# Reshaping a minibinder against a streptococcal hydrolase

Our starting design is a 71-residue minibinder that rests one helix and its last strand against a haloacid dehalogenase-like hydrolase from Streptococcus. All structures and binding outcomes here are computed predictions, not measured results.

The target, possibly one domain of the protein: MYQLIAFDMDGTLLTSQKTIAKSSIAAIDRAHAAGKQVALSTGRSLSELGLYKKDLRGIRYAILASGALIYDLEAKCVLAKQTLPALAVDKVKAIAEAQDLMLVCMIDGQGYLQKSHFEDIANYYMEIYTELYDKTAILVDNIYDLLVKEREHFDKINIYHFTARDRDQSYETLLSEKITMIKA

The starting binder: MSKIKYYISELKDKSGKIDSIIFEVNPIQLIALILLVQIVYGNPESLSKKEITKEEFEEYKKKGVEPVKIS

Backbone model:
């Protein structure tokens, strides 16, 4: 008889200080020691878990990017994936060319970020994620080239706007495309 | 914010053996959790899903049907 236990990272495991409580780690360890299959559920991609590797040691499966990616953390492979529609990626590219925004684009859980946007990350109000992206993201010279080259392969795209007006305008454009916009 | 709902899934393998799993989940999470269950159970030949009431869920659970939820 097999039992699967899943934990919600963003709403249950993470404290307001973005750490995982010791009691939560102990609960994961107890479930694993009891022979249960332990899974994580999160809106984060794989690369966005890099700071928690030790804390998540008892977890084998991850439902990542709000369900877009299912990953075996033990075997280190993608088990299932649902990519963004190519037309939705085209709309993101068009918006990004018309506005001052930062993209973090995920392919198989790996985050990609334009180097110039990362260097100016405070302009997008995302400086609290500097350590995360510094340690986990691949920096590219031109994110728009990546959007073209890999337009059928993204599991997630995070969009961070400089102004609220541009965010609101982008939200209306992207609502029908089921793309998640994130502002921390 | 989102309402918890209850489901039963029947998974049929190539030999015709059927296993049942019940879910207590936010509907937004259901598809991903079902996909993970399919992977863990060896990618069955077929899978069904049906929304059930809380009372039916508790009855299945009492009969020993394996519950899955996200804590």
């Amino acid at each position: 008889m097999y039992q699967l236990i899943a934990f919600d990272m963003d709403g249950t495991l993470l404290t307001s200080q973005k750490t995982i409580a010791k009691s939560s780690i102990a609960a994961i360890d107890r479930a694993h020691a009891a022979g249960k299959q332990v899974a994580l559920s999160t809106g984060r991609s794989l690369s966005e878990l890099g700071l928690y590797k030790k804390d998540l040691r008892g977890i084998r499966y991850a439902i990542l990017a709000s369900g877009a990616l299912i990953y075996d953390l033990e075997a280190k492979c993608v088990l299932a994936k649902q990519t963004l529609p190519a037309l939705a990626v085209d709309k993101v590219k068009a918006i990004a060319e018309a506005q001052d925004l930062m993209l973090v684009c995920m392919i198989d859980g790996q985050g990609y970020l334009q180097k110039s946007h990362f260097e100016d990350i405070a302009n997008y109000y995302m400086e609290i994620y500097t350590e995360l992206y510094d340690k986990t993201a691949i920096l590219v010279d031109n994110i728009y080239d990546l959007l073209v080259k890999e337009r059928e392969h993204f599991d997630k795209i995070n969009i961070y706007h400089f102004t609220a007006r541009d965010r609101d305008q982008s939200y209306e454009t992207l609502l029908s495309e089921k793309i998640t916009m994130i502002k921390a | 914010m989102s309402k918890i709902k209850y489901y039963i899934s029947e998974l049929k393998d190539k030999s015709g053996k059927i296993d049942s799993i019940i879910f207590e989940v936010n509907p937004i999470q259901l598809i991903a959790l079902i996909l993970l269950v399919q992977i863990v159970y060896g990618n069955p030949e077929s899978l069904s899903k049906k929304e059930i009431t809380k009372e039916e869920f508790e009855e299945y659970k009492k009969k020993g049907v394996e519950p899955v939820k996200i804590s």

On binder helix 1, Ala32, Leu35, Leu36, Ile39, Val40 and Tyr41 cover a largely hydrophobic surface formed by target Tyr2, Leu4, Tyr61, Ile63, Ile70 and Leu79. On binder strand 4, Glu66 touches target Gln3, Ile70 lies against target Phe7, Asp8 and Ser41, and Ser71 pairs its backbone with target Ala6 and Asp8. Notice that each chain has its own Ile70.

## Trial 1: I39S, Y41K, E66P

With I39S, Y41K and E66P, the design ranks worse than the start, which remains our reference, the best design so far. The original residues touch target Leu79, Tyr2 and Gln3, respectively. The variant has no reliable placement, perhaps because it sheds hydrophobic surface while putting proline in a strand.

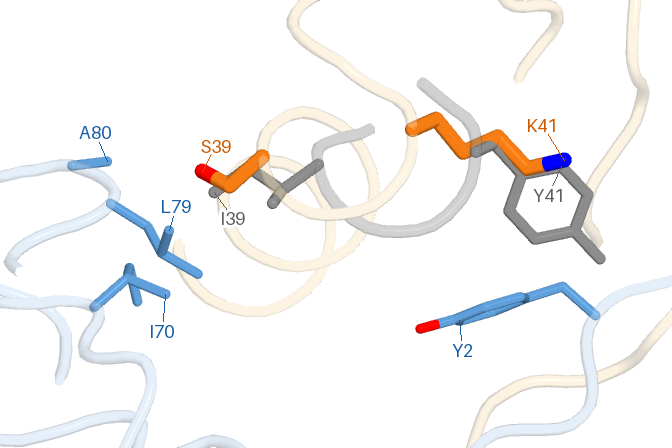
I39S and Y41K near target Tyr2 and Leu79, with old side chains gray, new ones orange and target residues blue. These views use one predicted model apiece and draw its polar contacts as dashes; the text follows the consensus of the predictions, so the two can differ.

## Trial 2: L35P, I70Q

L35P and I70Q leave predicted affinity about level, and we keep the reference. Leu35 rests on target Ile70, which proline only grazes, while glutamine gives up the contacts with target Phe7, Asp8 and Ser41. The binder also sits differently, so the tie does not show that those contacts are dispensable.

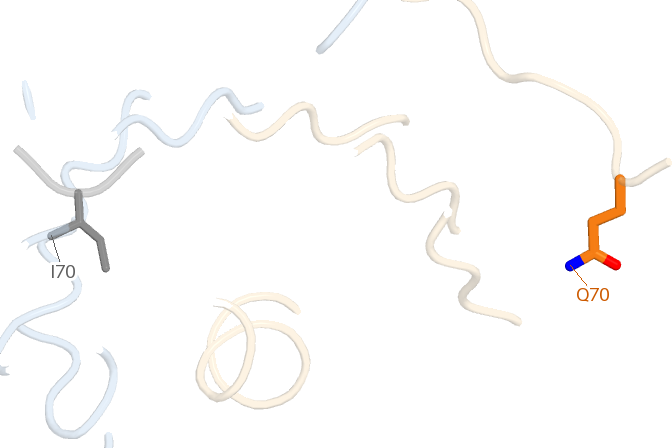
I70Q, with the old binder laid onto the new pose and no target residue near enough to draw.

## Trial 3: L36Y, Y41R, S71A

L36Y, Y41R and S71A are disfavored by the calculation. In the reference, binder Leu36 nestles among target Leu4, Tyr61 and Ile63, where tyrosine may be too bulky. But the variant's position is uncertain, and we cannot separate the three substitutions.

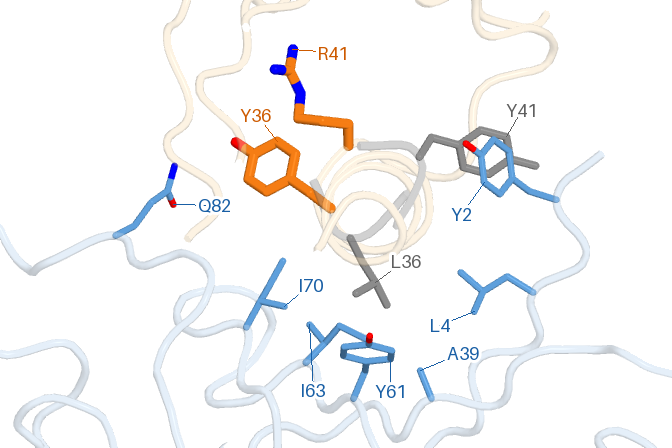
L36Y and Y41R with target Tyr2, Leu4, Tyr61 and Ile63.

## Trial 4: A32F, L35F

Introduce A32F and L35F, and predicted affinity falls. Ala32 and Leu35 lie on target Ile63 and Ile70, whereas the variant finds no convincing pose. Two aromatic rings may crowd this face of the helix, hydrophobic though they are.

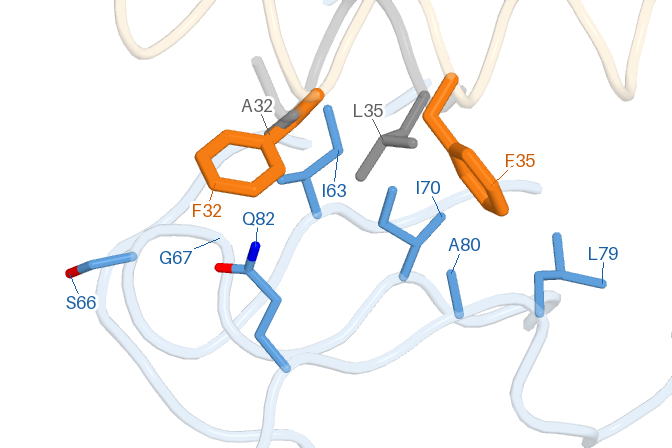
A32F and L35F beside target Ile63 and Ile70.

## Trial 5: L35N, V40K, E66Q

For L35N, V40K and E66Q, the predicted effect is negative. Leu35 covers target Ile70, and Val40 meets target Tyr2 and Tyr61. Polar replacements plausibly cover this surface less well, though we have no trustworthy pose to check.

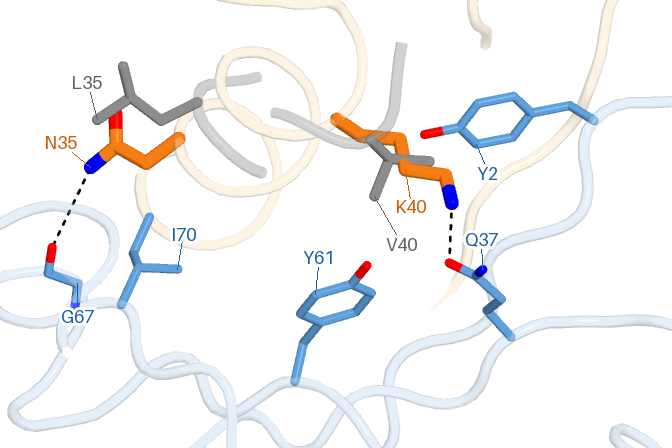
V40K and L35N near target Tyr2, Tyr61 and Ile70.

## Trial 6: E66Y, P67I

With E66Y and P67I, the design ranks far better and becomes the reference. Where Glu66 touches only target Gln3, tyrosine spreads across Met1 through Leu4. Pro67 has no lasting contact, but isoleucine forms a backbone hydrogen bond with target Leu4.

Further along, binder Val68 now meets target Leu4, and Lys69 pairs its backbone with target Leu4 and Ala6. Binder Tyr41, Ile70 and Ser71 release target Tyr2, Ser41 and Thr12, respectively. Proline lacks an amide hydrogen, so replacing it probably helps the strands pair, but the two substitutions share the credit.

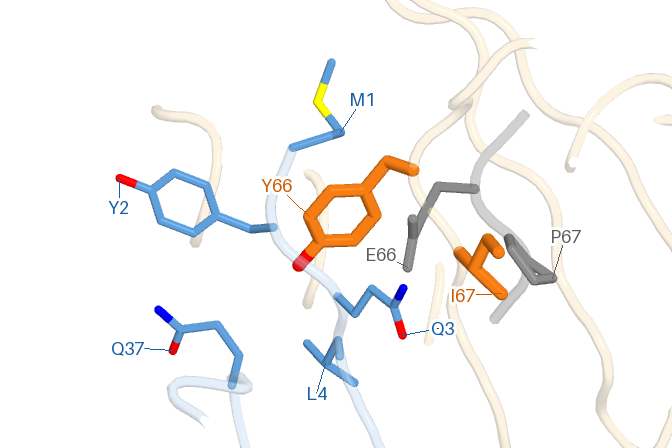
E66Y and P67I against target Met1, Tyr2, Gln3 and Leu4.

## Trial 7: L35P, V40Y, V68A

After L35P, V40Y and V68A, predicted affinity falls sharply. The reference uses these positions to reach target Ile70, Gln37, Tyr61 and Leu4; the variant cannot be placed with confidence. A distorted helix, a crowded tyrosine and reduced strand packing could all contribute.

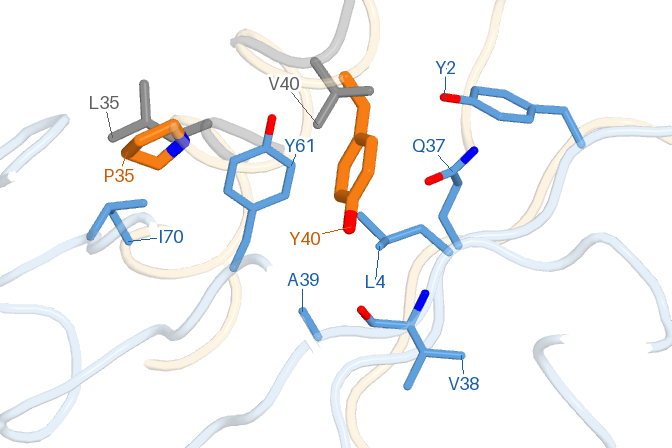
V40Y and L35P near target Gln37, Tyr61 and Ile70.

## Trial 8: A32N, L36F, S71M

A32N, L36F and S71M are strongly disfavored by the calculation. Ala32 and Leu36 both rest on target Ile63, and Ser71 on target Phe7. No dependable pose emerges, so we can only suspect that asparagine is too polar or the other replacements too large.

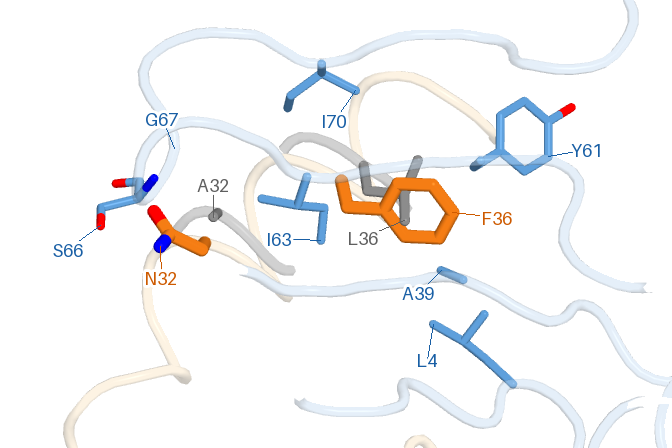
L36F and A32N with target Leu4, Tyr61 and Ile63.

## Trial 9: L35R, Y41R

The predicted effect of L35R and Y41R is positive, and both enter the reference. Arg35 keeps leucine's contact with target Ile70 and adds a hydrogen bond to the backbone of target Gly67. Its hydrocarbon stem and polar tip may suit that double role. Position 41 goes from brushing target Met1 to no stable contact, although its contribution is not isolated.

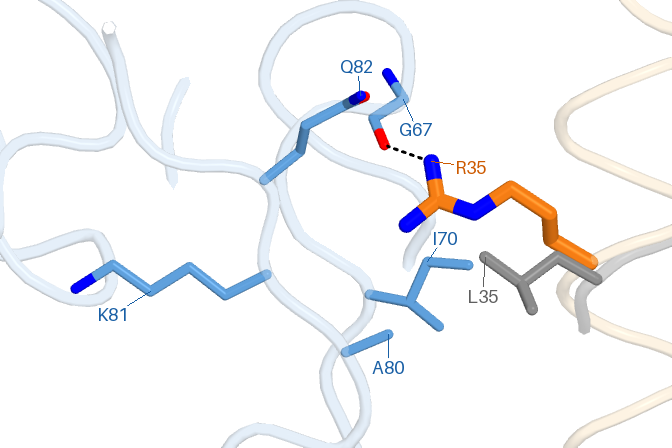
L35R beside target Gly67 and Ile70.

## Trial 10: L33F, Y66Q

L33F with Y66Q ranks far worse. Phenylalanine retains leucine's contact with target Ile63 and adds Ala6, but position 66 shifts from target Gln3 and Leu4 to Tyr2. Binder Glu24 loses its hydrogen bond to target Tyr2, and Ile67 loses Tyr2 packing and backbone pairing with target Gln3. That loosening may explain the drop.

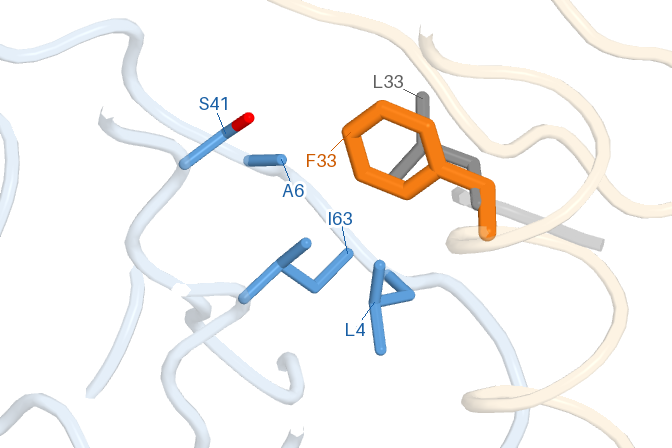
L33F near target Ala6 and Ile63.

## Trial 11: Y66H, K69A, I70F

With Y66H, K69A and I70F, predicted affinity falls. Histidine hydrogen-bonds to target Gln3 but lacks tyrosine's contact with Leu4. Binder positions 69 and 70 keep their partners, and new hydrogen bonds appear elsewhere, so the contacts do not clearly explain this result.

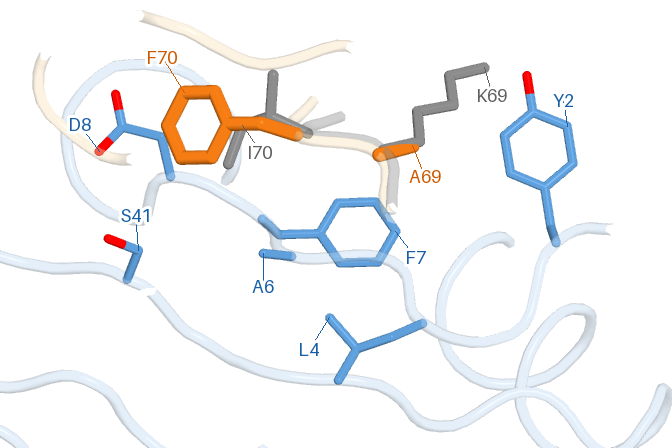
K69A and I70F along target Tyr2, Leu4, Ala6 and Asp8.

## Trial 12: E24F, I39E

E24F and I39E have a strongly negative predicted effect. Phenylalanine cannot supply Glu24's hydrogen bond to target Tyr2. Ile39 sits on target Ile70 and Leu79, while glutamate merely skims Leu79, plausibly a poor neighbor for a charge. The whole binder also changes pose.

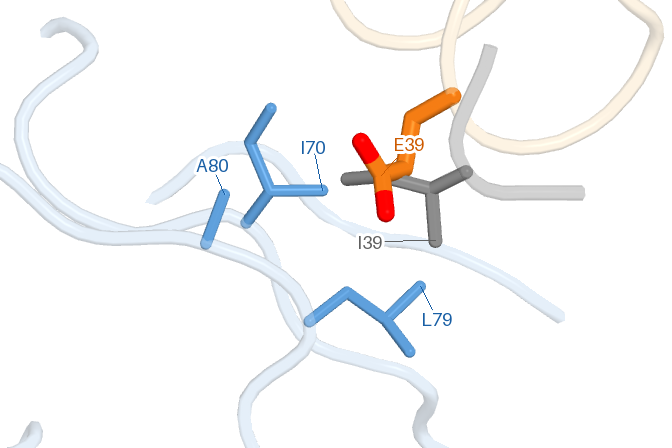
I39E beside target Ile70 and Leu79.

## Trial 13: A32M, L36K

A32M and L36K together rank far worse. Ala32 touches target Ile63, and Leu36 sits among target Leu4, Tyr61 and Ile63. Burying lysine's charge there would probably be costly, but the variant offers no credible pose to confirm it.

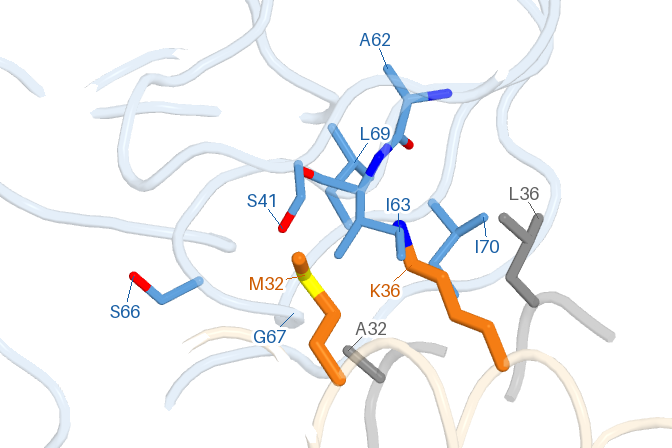
L36K and A32M laid onto the earlier design's pose, near target Ile63, Ser66 and Ile70.

## Trial 14: I39V, I67V, V68T

I39V, I67V and V68T are disfavored by the calculation. Val39 still reaches target Ile70 and Leu79. Position 67, however, loses its backbone bonds to target Gln3 and Leu4, and Thr68 hardly reaches Leu4, where valine packs. This suggests that the strand is sensitive even to modest changes.

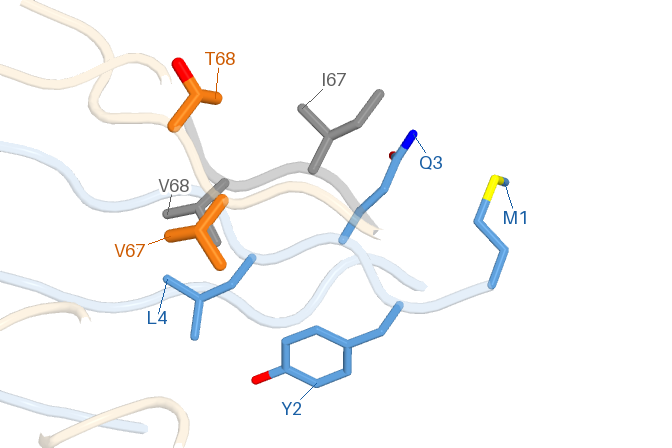
I67V and V68T with target Tyr2, Gln3 and Leu4.

## Trial 15: A32L, I39S

With A32L and I39S, the ranking is essentially unchanged, and the reference stays. Leu32 extends from target Ile63 to Ser66, while Ser39 keeps target Leu79 but loses Ile70. Binder Ser71 also picks up target Ile5, so gains and losses may cancel.

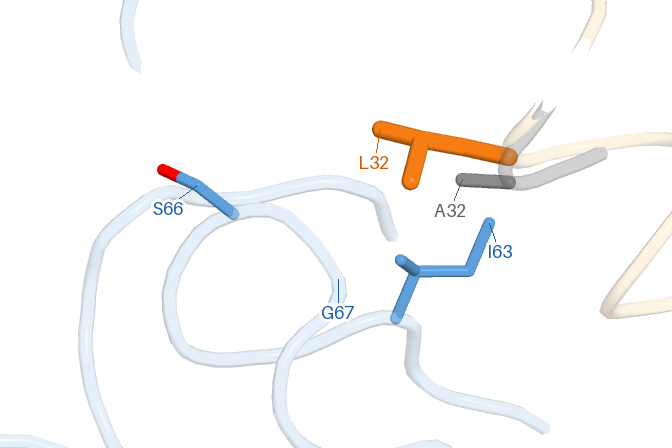
A32L beside target Ile63 and Ser66.

## Trial 16: Q29G, Y66V

Q29G plus Y66V ranks worse. Glycine removes a faint contact with target Asp8 and Ser41. Val66 trades target Gln3 and Leu4 for Tyr2, and binder Glu24 and Ile67 suffer the same losses as in trial 10, though Ile67 gains a backbone bond to target Tyr2. The repetition suggests that Tyr66 helps align this region.

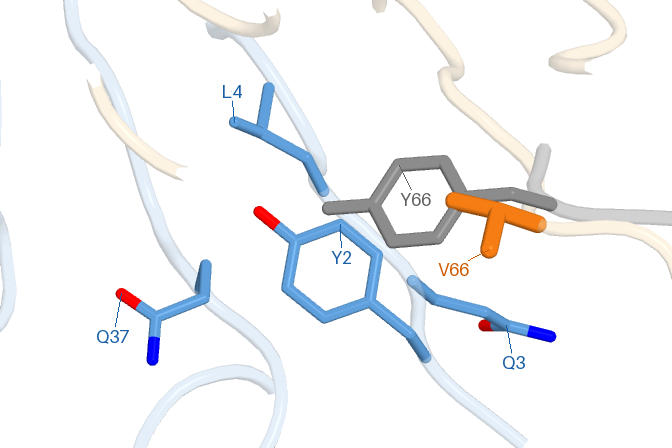
Y66V near target Tyr2, Gln3 and Leu4.

## Trial 17: Q29K, K63N, G64D

With Q29K, K63N and G64D, predicted affinity rises, and we carry all three forward. Where Gln29 only brushes target Asp8 and Ser41, lysine forms a salt bridge with the first and a hydrogen bond with the second. Binder loop positions 63 and 64 make no persistent contact before or after, so lysine is the likeliest contributor, though it is not tested alone.

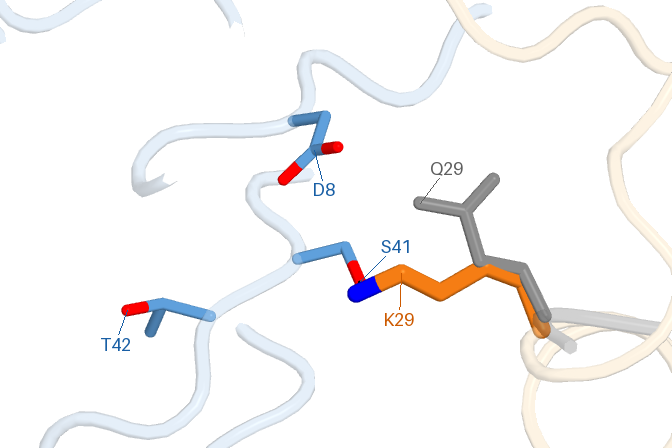
Q29K with target Asp8, Ser41 and Thr42.

## What this target wants

The best design overall comes from trial 17 and ranks far better than the start, with a confidently predicted interface. It carries Q29K, L35R, Y41R, K63N, G64D, E66Y and P67I.

Its sequence: MSKIKYYISELKDKSGKIDSIIFEVNPIKLIALIRLVQIVRGNPESLSKKEITKEEFEEYKKNDVYIVKIS

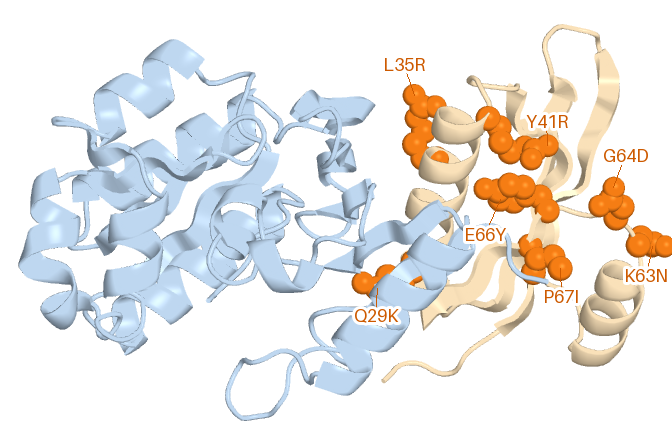
The final complex, with the target pale blue, the binder pale orange and side chains that differ from the start as orange spheres.

So what do the predictions favor? First, a binder strand whose backbone, at positions 67, 69 and 71, pairs with the target between Gln3 and Asp8. Tyrosine at 66, isoleucine at 67 and valine at 68 supply the packing alongside it.

Second, they favor an aliphatic helix face, with binder Ala32, Leu33, Leu36, Ile39 and Val40 covering target Leu4, Tyr61, Ile63, Ile70 and Leu79. Around that face go charged side chains with specific partners: Lys29 for target Asp8 and Ser41, Glu24 for target Tyr2, and Arg35 on target Ile70, although its bond to Gly67 is absent from the final model.

They disfavor combinations that put aromatic rings or charges within the aliphatic face, replace Tyr66, or trim position 67 or leave it as proline. Because every trial changes several residues, these preferences for individual positions remain inferences.